Nanobody substitutions against an alphavirus macro domain

An arginine stands out at this site, at the end of a strand with hydrophobic neighbours. It belongs to the target, the macro domain of polyprotein P1234 from Alphavirus salmon subtype 1.

Target sequence: APGYRVLNRNIITAEEEVLVNAANSNGRPGDGVCGALYGAFGDAFPNGAIGAGNAVLVRGLEATIIHAAGADFREVDEETGARQLRAAYRAAATLVTANGITSAAIPLLSTHIFSNGRNRLEQSFSALVEAFDTTECDVTIYCLANNMAARIQQLIDAHA

Starting nanobody: EVQLVESGGGLVQAGGSLRLSCAASGFTFSSLVLDWYRQAPGKQRVVVASIFPDGRTRYSNSVKGRFTISRDNAKNTVYLQMNSLKPEDTAVYYCAAGPLIIRVGEIFYWGQGTQVTVSS

The two are predicted to dock like this:
């Protein structure tokens, strides 16, 4: 079973084998995590659509990035968004397993602008662990706020 | 269709060297990322070296400076030169080929593996 931990740190500093991008469905650079990753590792980005609920792995010279397109709750109802969010994490988990990846740096998908103004931290964490519990890939969740990291730590502790 | 056949494994003393070869056949070989993976007893298979279509290379930290991946396009072959071998390098080594962008459900091409055993 994988280990889970949280770091209050910019994901571009991650040393895990793969970095997960909170991607949009069209595969283009965006803001936030996506913007930071593009600025640091632009050759590890796809040139085409990903699709909501899907993921693609791109190998760049300095980083391998899984672009996972979580739900955009501004555009879909809650039921559809929940399925897309779970599917995106499952796609990422499938990619790490297929490629022998044993450590991943992951932001919580659908928790920022795609959240449609709702706190989705627990929803996103639940979908992440549902997908990764069956892998052999250790997960480090990256976030940039102390209160968010503390909350994620509580979720990790409750899952154990 | 890409076919990958590894050779060159064997028993070697610590500090020694070994050169693995992987002969590939198929019709888009030059556009693929070529990899060497290894799987130690009781452990996951992990990547140790990659060579990109443009010739750039990437290595795991555990082998940097000791292993060199290369390819010979005329022979449709990828190589792994392994120097300064240590007992912890003991593993089955696999050659693999796949696209630069990997989607869920895409098929990697894998060789059958070649055993490398490093005795102390």
């Amino acid at each position: 079973a994988p280990g889970y931990r949280v770091l209050n740190r910019n994901i571009i500093t991650a040393e895990e084998e793969v970095l997960v991008n909170a991607a949009n469905s069209n595969g283009r650079p965006g803001d936030g995590v996506c913007g930071a990753l593009y600025g640091a590792f632009g050759d590890a980005f796809p040139n085409g659509a990903i699709g909501a609920g899907n993921a693609v792995l791109v190998r760049g010279l300095e980083a391998t990035i899984i672009h996972a397109a979580g739900a955009d709750f501004r555009e879909v109802d809650e039921e559809t968004g929940a399925r897309q969010l779970r599917a995106a994490y499952r796609a990422a988990a499938t990619l790490v397993t297929a490629n022998g990846i044993t450590s991943a740096a992951i932001p919580l998908l659908s928790t920022h602008i795609f959240s449609n103004g709702r706190n989705r931290l627990e929803q996103s964490f639940s979908a992440l662990v549902e997908a990764f519990d069956t892998t052999e890939c250790d997960v480090t969740i990256y976030c940039l706020a102390n209160n968010m990291a503390a909350r994620i730590q509580q979720l990790i502790d409750a899952h154990a | 269709e890409v076919q990958l056949v590894e050779s060159g494994g064997g028993l070697v003393q610590a500090g020694g060297s070994l050169r693995l070869s992987c002969a590939a056949s198929g019709f888009t070989f030059s556009s693929l990322v070529l990899d060497w993976y290894r799987q130690a007893p009781g452990k996951q298979r992990v990547v140790v070296a990659s060579i990109f279509p443009d010739g750039r290379t990437r290595y795991s930290n555990s082998v940097k400076g000791r292993f060199t991946i290369s390819r010979d396009n005329a022979k449709n072959t990828v190589y792994l030169q392994m120097n300064s071998l240590k007992p912890e390098d003991t593993a089955v080594y696999y050659c693999a080929a796949g696209p630069l962008i990997i989607r869920v459900g895409e098929i990697f091409y894998w060789g059958q593996g070649t055993q490398v055993t490093v005795s102390s």

All structures and outcomes here are computed rather than measured, so read every effect on binding as a prediction. Numbering is sequential along each chain, with no antibody scheme.

That arginine, target R59, initially forms a salt bridge with binder D35 and lies against binder V33 and F52. The binder's CDR3 loop runs alongside target L57 to R59. Each round makes one substitution in the running best, which begins as this nanobody.

Problem 1. What does I102Y, placing an aromatic ring in CDR3, do?

Solution. Predicted binding is about the same, and the starting design stays. Either residue rests on target L57 and shares a backbone hydrogen bond with it. Nearby binder residues gain contacts with target P46 and V56, while binder F108 leaves target N99.

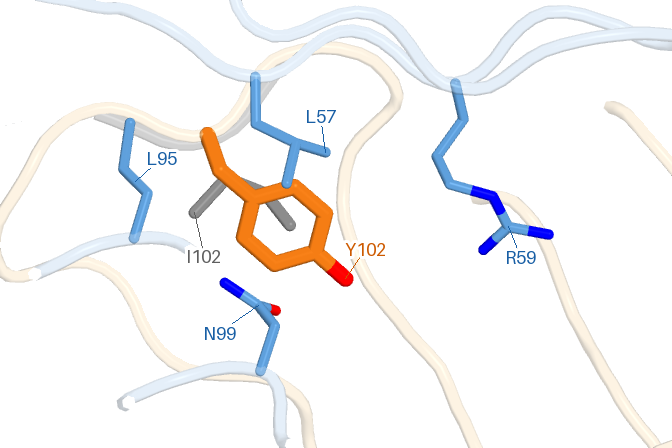
I102Y near target L57, R59, L95 and N99, with the old side chain gray, the new one orange and target residues blue. These views use one predicted model apiece and draw its polar contacts as dashes; a bond that most other predictions lack is treated as absent in the text.

Problem 2. How does R56V, a small nonpolar replacement in CDR2, fare?

Solution. It is predicted to weaken binding and is dropped. Valine keeps arginine's contact with target L61 but cannot form its salt bridge to target D43. That loss probably outweighs new hydrogen bonds elsewhere, to target R59 and T102.

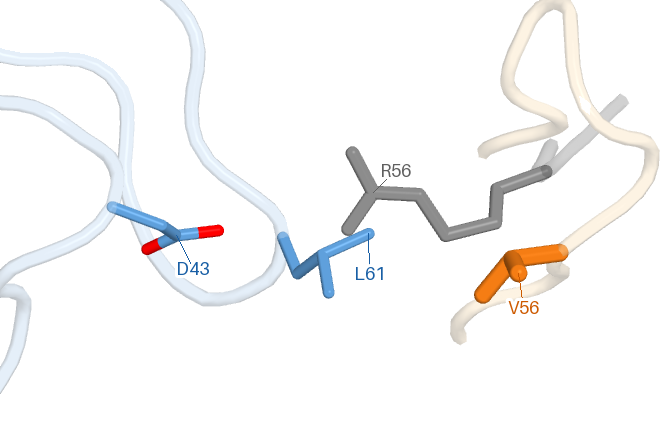
R56V beside target D43 and L61.

Problem 3. What follows when T57I removes a hydroxyl from CDR2?

Solution. The design ranks slightly better and becomes the running best. Both side chains only graze target L61, so local contacts do not explain the gain. Farther away, binder I107 settles against target A98, which may contribute.

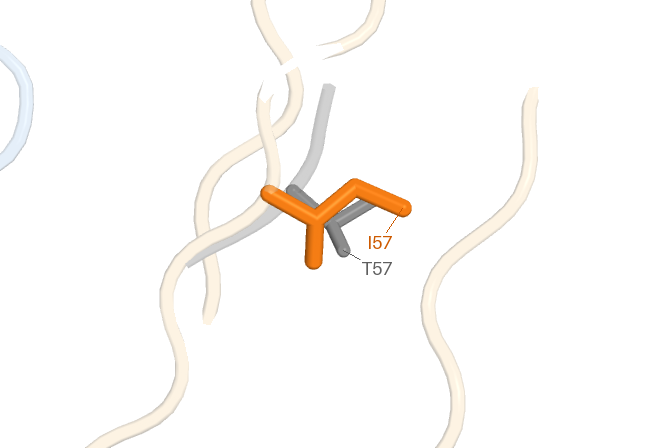
T57I, with the old binder overlaid on the new pose.

Problem 4. Does the smaller, polar side chain of I102T matter in CDR3?

Solution. Expected affinity hardly moves, so isoleucine stays. Threonine, also branched near the backbone, preserves both the packing and the backbone hydrogen bond with target L57.

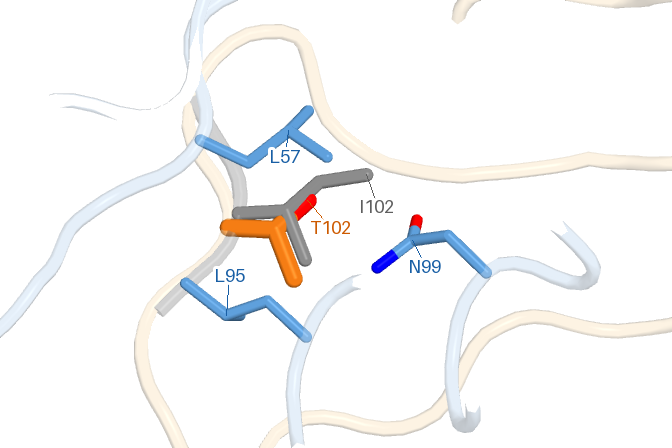
I102T with target L57, L95 and N99.

Problem 5. R58Y trades a CDR2 charge for a ring; what is the effect?

Solution. It ranks level with the running best and is not kept. Tyrosine lies against target L61 and E62, as arginine does. Elsewhere, binder Q44 gains a hydrogen bond to the backbone of target E15, and binder I107 leaves target A98.

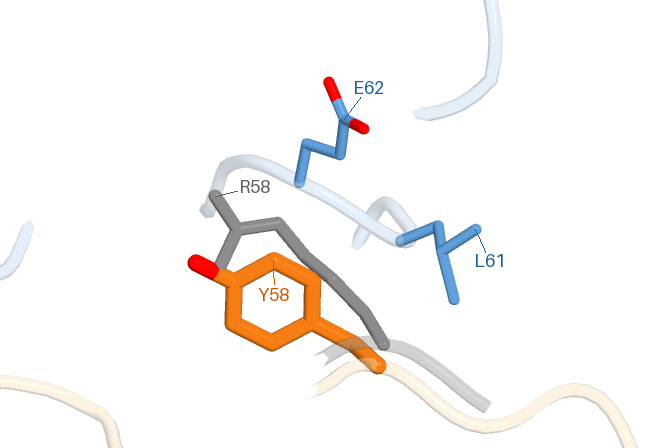
R58Y beside target L61 and E62.

Problem 6. What happens when F108K puts a flexible, charged side chain late in CDR3?

Solution. The substitution is expected to enhance affinity and is carried forward. Phenylalanine touches target N99 and target I101, with its backbone hydrogen-bonded to N99. Lysine gives these up and sits near target R59, a like charge. Binder R45 also loses its salt bridge to target E17 and hydrogen bond to target G100, while binder R56 gains contact with target L61. These mostly unfavorable changes do not explain the result.

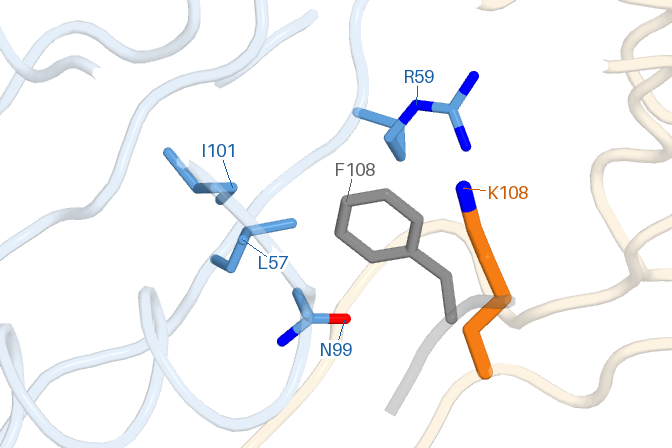
F108K among target L57, R59, N99 and I101.

Problem 7. How does the design respond to F52E, an acid in CDR2?

Solution. It ranks far worse, and phenylalanine stays. The ring covers target R59, G60 and L61, whereas the glutamate variant cannot be placed reliably, leaving its contacts unknown. A plausible inference is that a carboxylate, costly to strip of water, suits this patch poorly despite the nearby arginine.

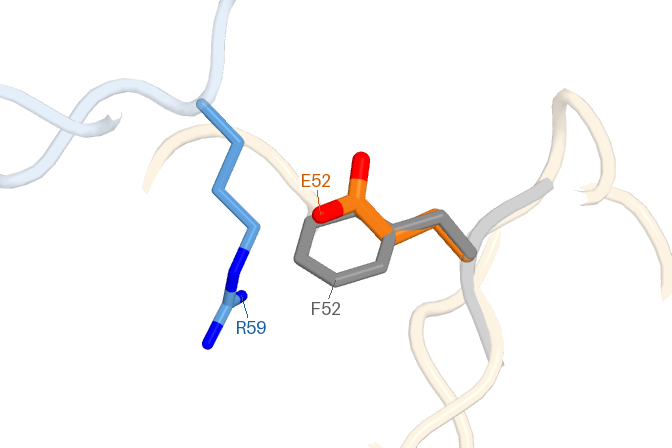
F52E near target R59, with the old binder overlaid on the new pose.

Problem 8. What comes of shortening a CDR3 side chain with L100T?

Solution. No real change in binding is predicted, and leucine remains. This position bonds to target R59 backbone to backbone, which threonine does too. Binder V33 loses its contact with R59 at no apparent cost.

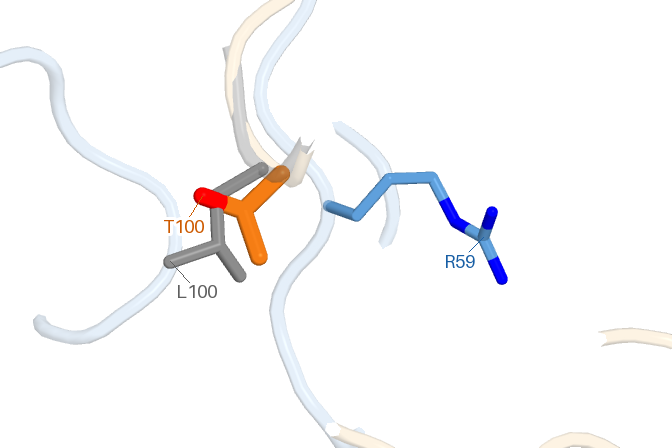
L100T beside target R59.

Problem 9. What does I102Y do in CDR3 with T57I and F108K now present?

Solution. This time it is predicted to strengthen binding, and it joins the running best. Tyrosine keeps the backbone bond and packing with target L57 and also reaches target N99, as binder K108 now does. In round 1, tyrosine gains no such contact and binder F108 loses its own. The ring's value thus seems to depend on its neighbours, plausibly position 108.

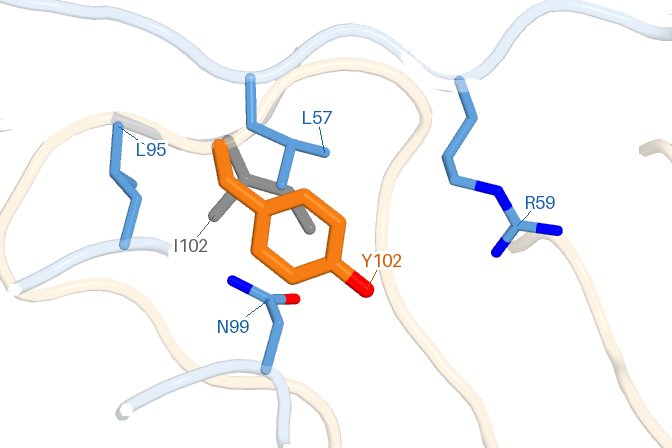
I102Y among target L57, R59, L95 and N99.

Problem 10. How does Y102P, a proline at the same position, compare?

Solution. It is expected to reduce affinity sharply and is discarded. Proline still touches target L57 but lacks an amide hydrogen, and the backbone bond disappears. So do the contact with target N99 and those of binder V104 with target A91 and L95. Disrupted strand pairing is the likely cause, and new framework hydrogen bonds to target E17, T102 and D138 do not make up for it.

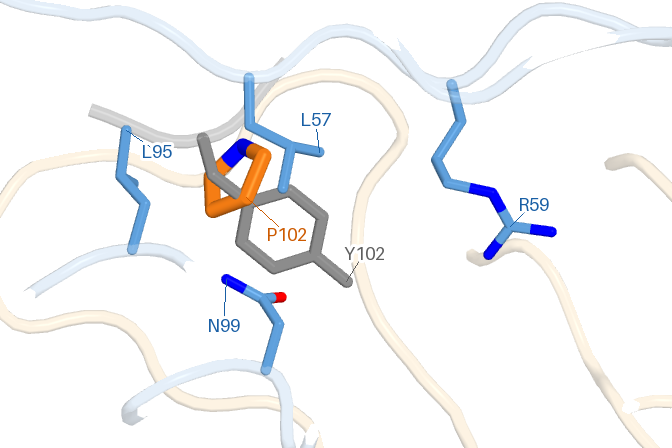
Y102P with target L57, R59, L95 and N99.

Problem 11. What does a negative charge in CDR3, from L100E, bring?

Solution. The ranking is essentially unchanged, so leucine is retained. The backbone bond to target R59 persists, and glutamate forms no salt bridge. Hydrogen bonds from other binder residues to target R59, L61 and N99 appear without evident benefit.

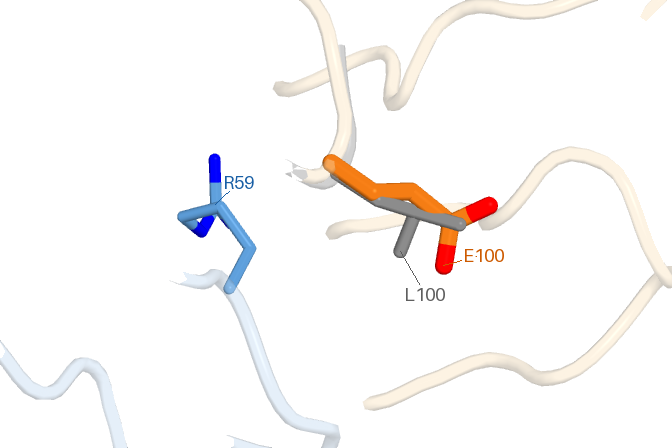
L100E beside target R59.

Problem 12. Does enlarging a hydrophobic CDR3 residue with I107F make a difference?

Solution. It is expected neither to help nor to hurt, and is left out. Phenylalanine rests on target A98, which isoleucine only brushes in the running best. Binder Q44 also meets target T102, but binder K108 leaves target N99, perhaps offsetting the gains.

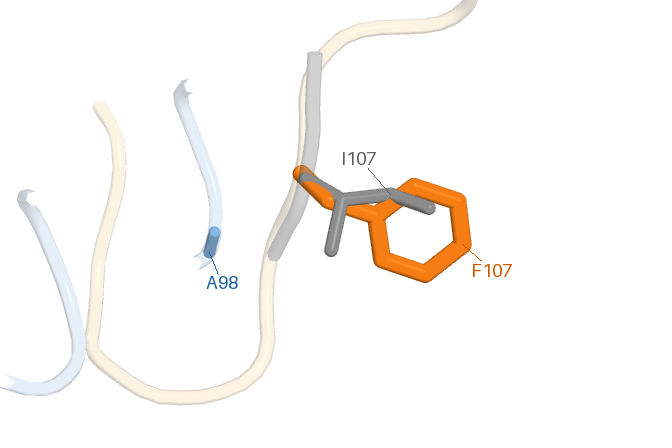
I107F next to target A98.

Problem 13. What results when V104P constrains the CDR3 backbone?

Solution. Modelled affinity holds steady, and valine stays. Proline sits against A91 and L95 on the target's helix, as valine does, suggesting that a compact nonpolar side chain is enough here.

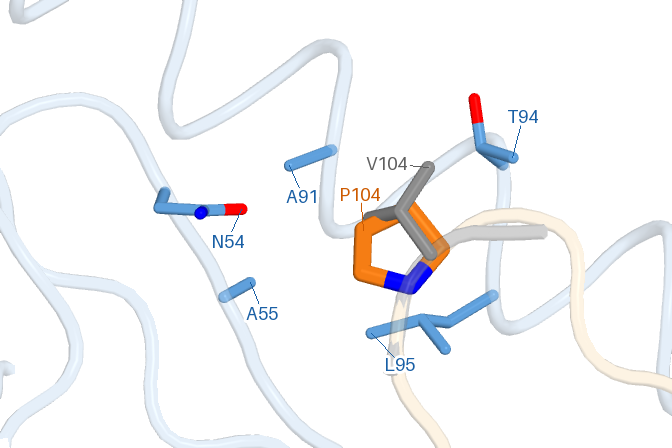
V104P among target N54, A55, A91, T94 and L95.

Problem 14. How does R58K, exchanging positive residues in CDR2, turn out?

Solution. The two designs rank alike, and arginine remains. In the running best it touches target L61 and forms a salt bridge with target E62. Lysine keeps the bridge and shifts its packing to E62, while binder K108 loses target N99.

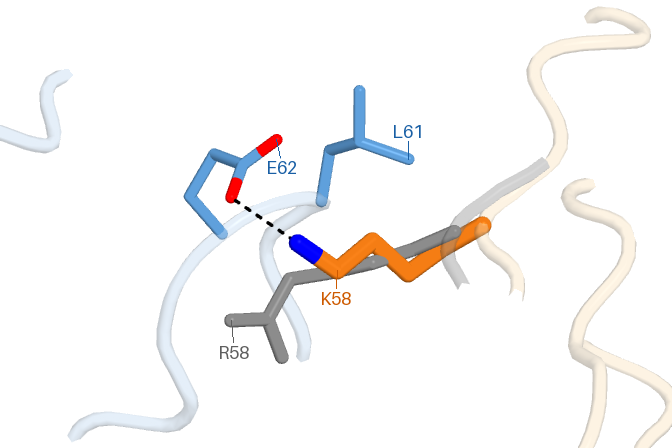
R58K beside target L61 and E62.

Problem 15. What does F52Q, a neutral polar residue in CDR2, do?

Solution. It is expected to hurt slightly and is not adopted. Glutamine still touches target L61 but replaces the ring's packing against target R59 and G60 with hydrogen bonds to their backbone. Binder R58 leaves target L61, and hydrogen bonds to target E62 and N99 appear elsewhere. A neutral amide seems to recover much of what the ring provides, unlike charged glutamate.

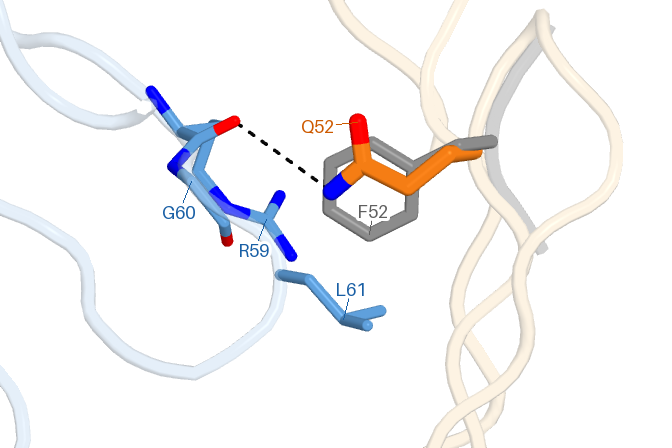
F52Q with target R59, G60 and L61.

The overall best design comes from round 9 and carries T57I, F108K and I102Y. It ranks far better than the start, with moderate confidence in its predicted interface.

Final sequence: EVQLVESGGGLVQAGGSLRLSCAASGFTFSSLVLDWYRQAPGKQRVVVASIFPDGRIRYSNSVKGRFTISRDNAKNTVYLQMNSLKPEDTAVYYCAAGPLIYRVGEIKYWGQGTQVTVSS

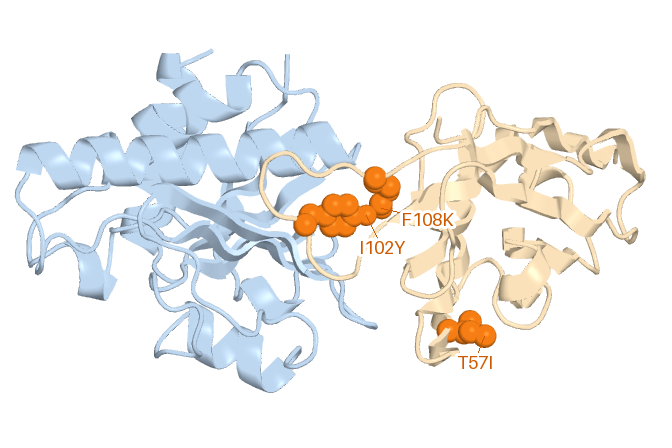
The final complex, with the target pale blue, the binder pale orange and the side chains from T57I, I102Y and F108K as orange spheres.

The predictions favor a binder whose CDR3 backbone pairs with target R59 and L57 through positions 100 and 102. Position 100 accepts leucine, threonine or glutamate. Position 102 appears to need its amide hydrogen, and prefers tyrosine once binder I57 and K108 are present, though the benefit of those two lacks a clear structural explanation. A compact nonpolar residue at binder 104 suits target A91 and L95.

Around target R59 to L61, the predictions favor phenylalanine at binder 52, supported by binder R56 pairing with target D43. Binder V33 and D35 also engage R59 but remain untested, while binder positions 58 and 107 tolerate the replacements tried. The choices to avoid are proline at 102, glutamate at 52 and, less severely, losing the arginine at 56.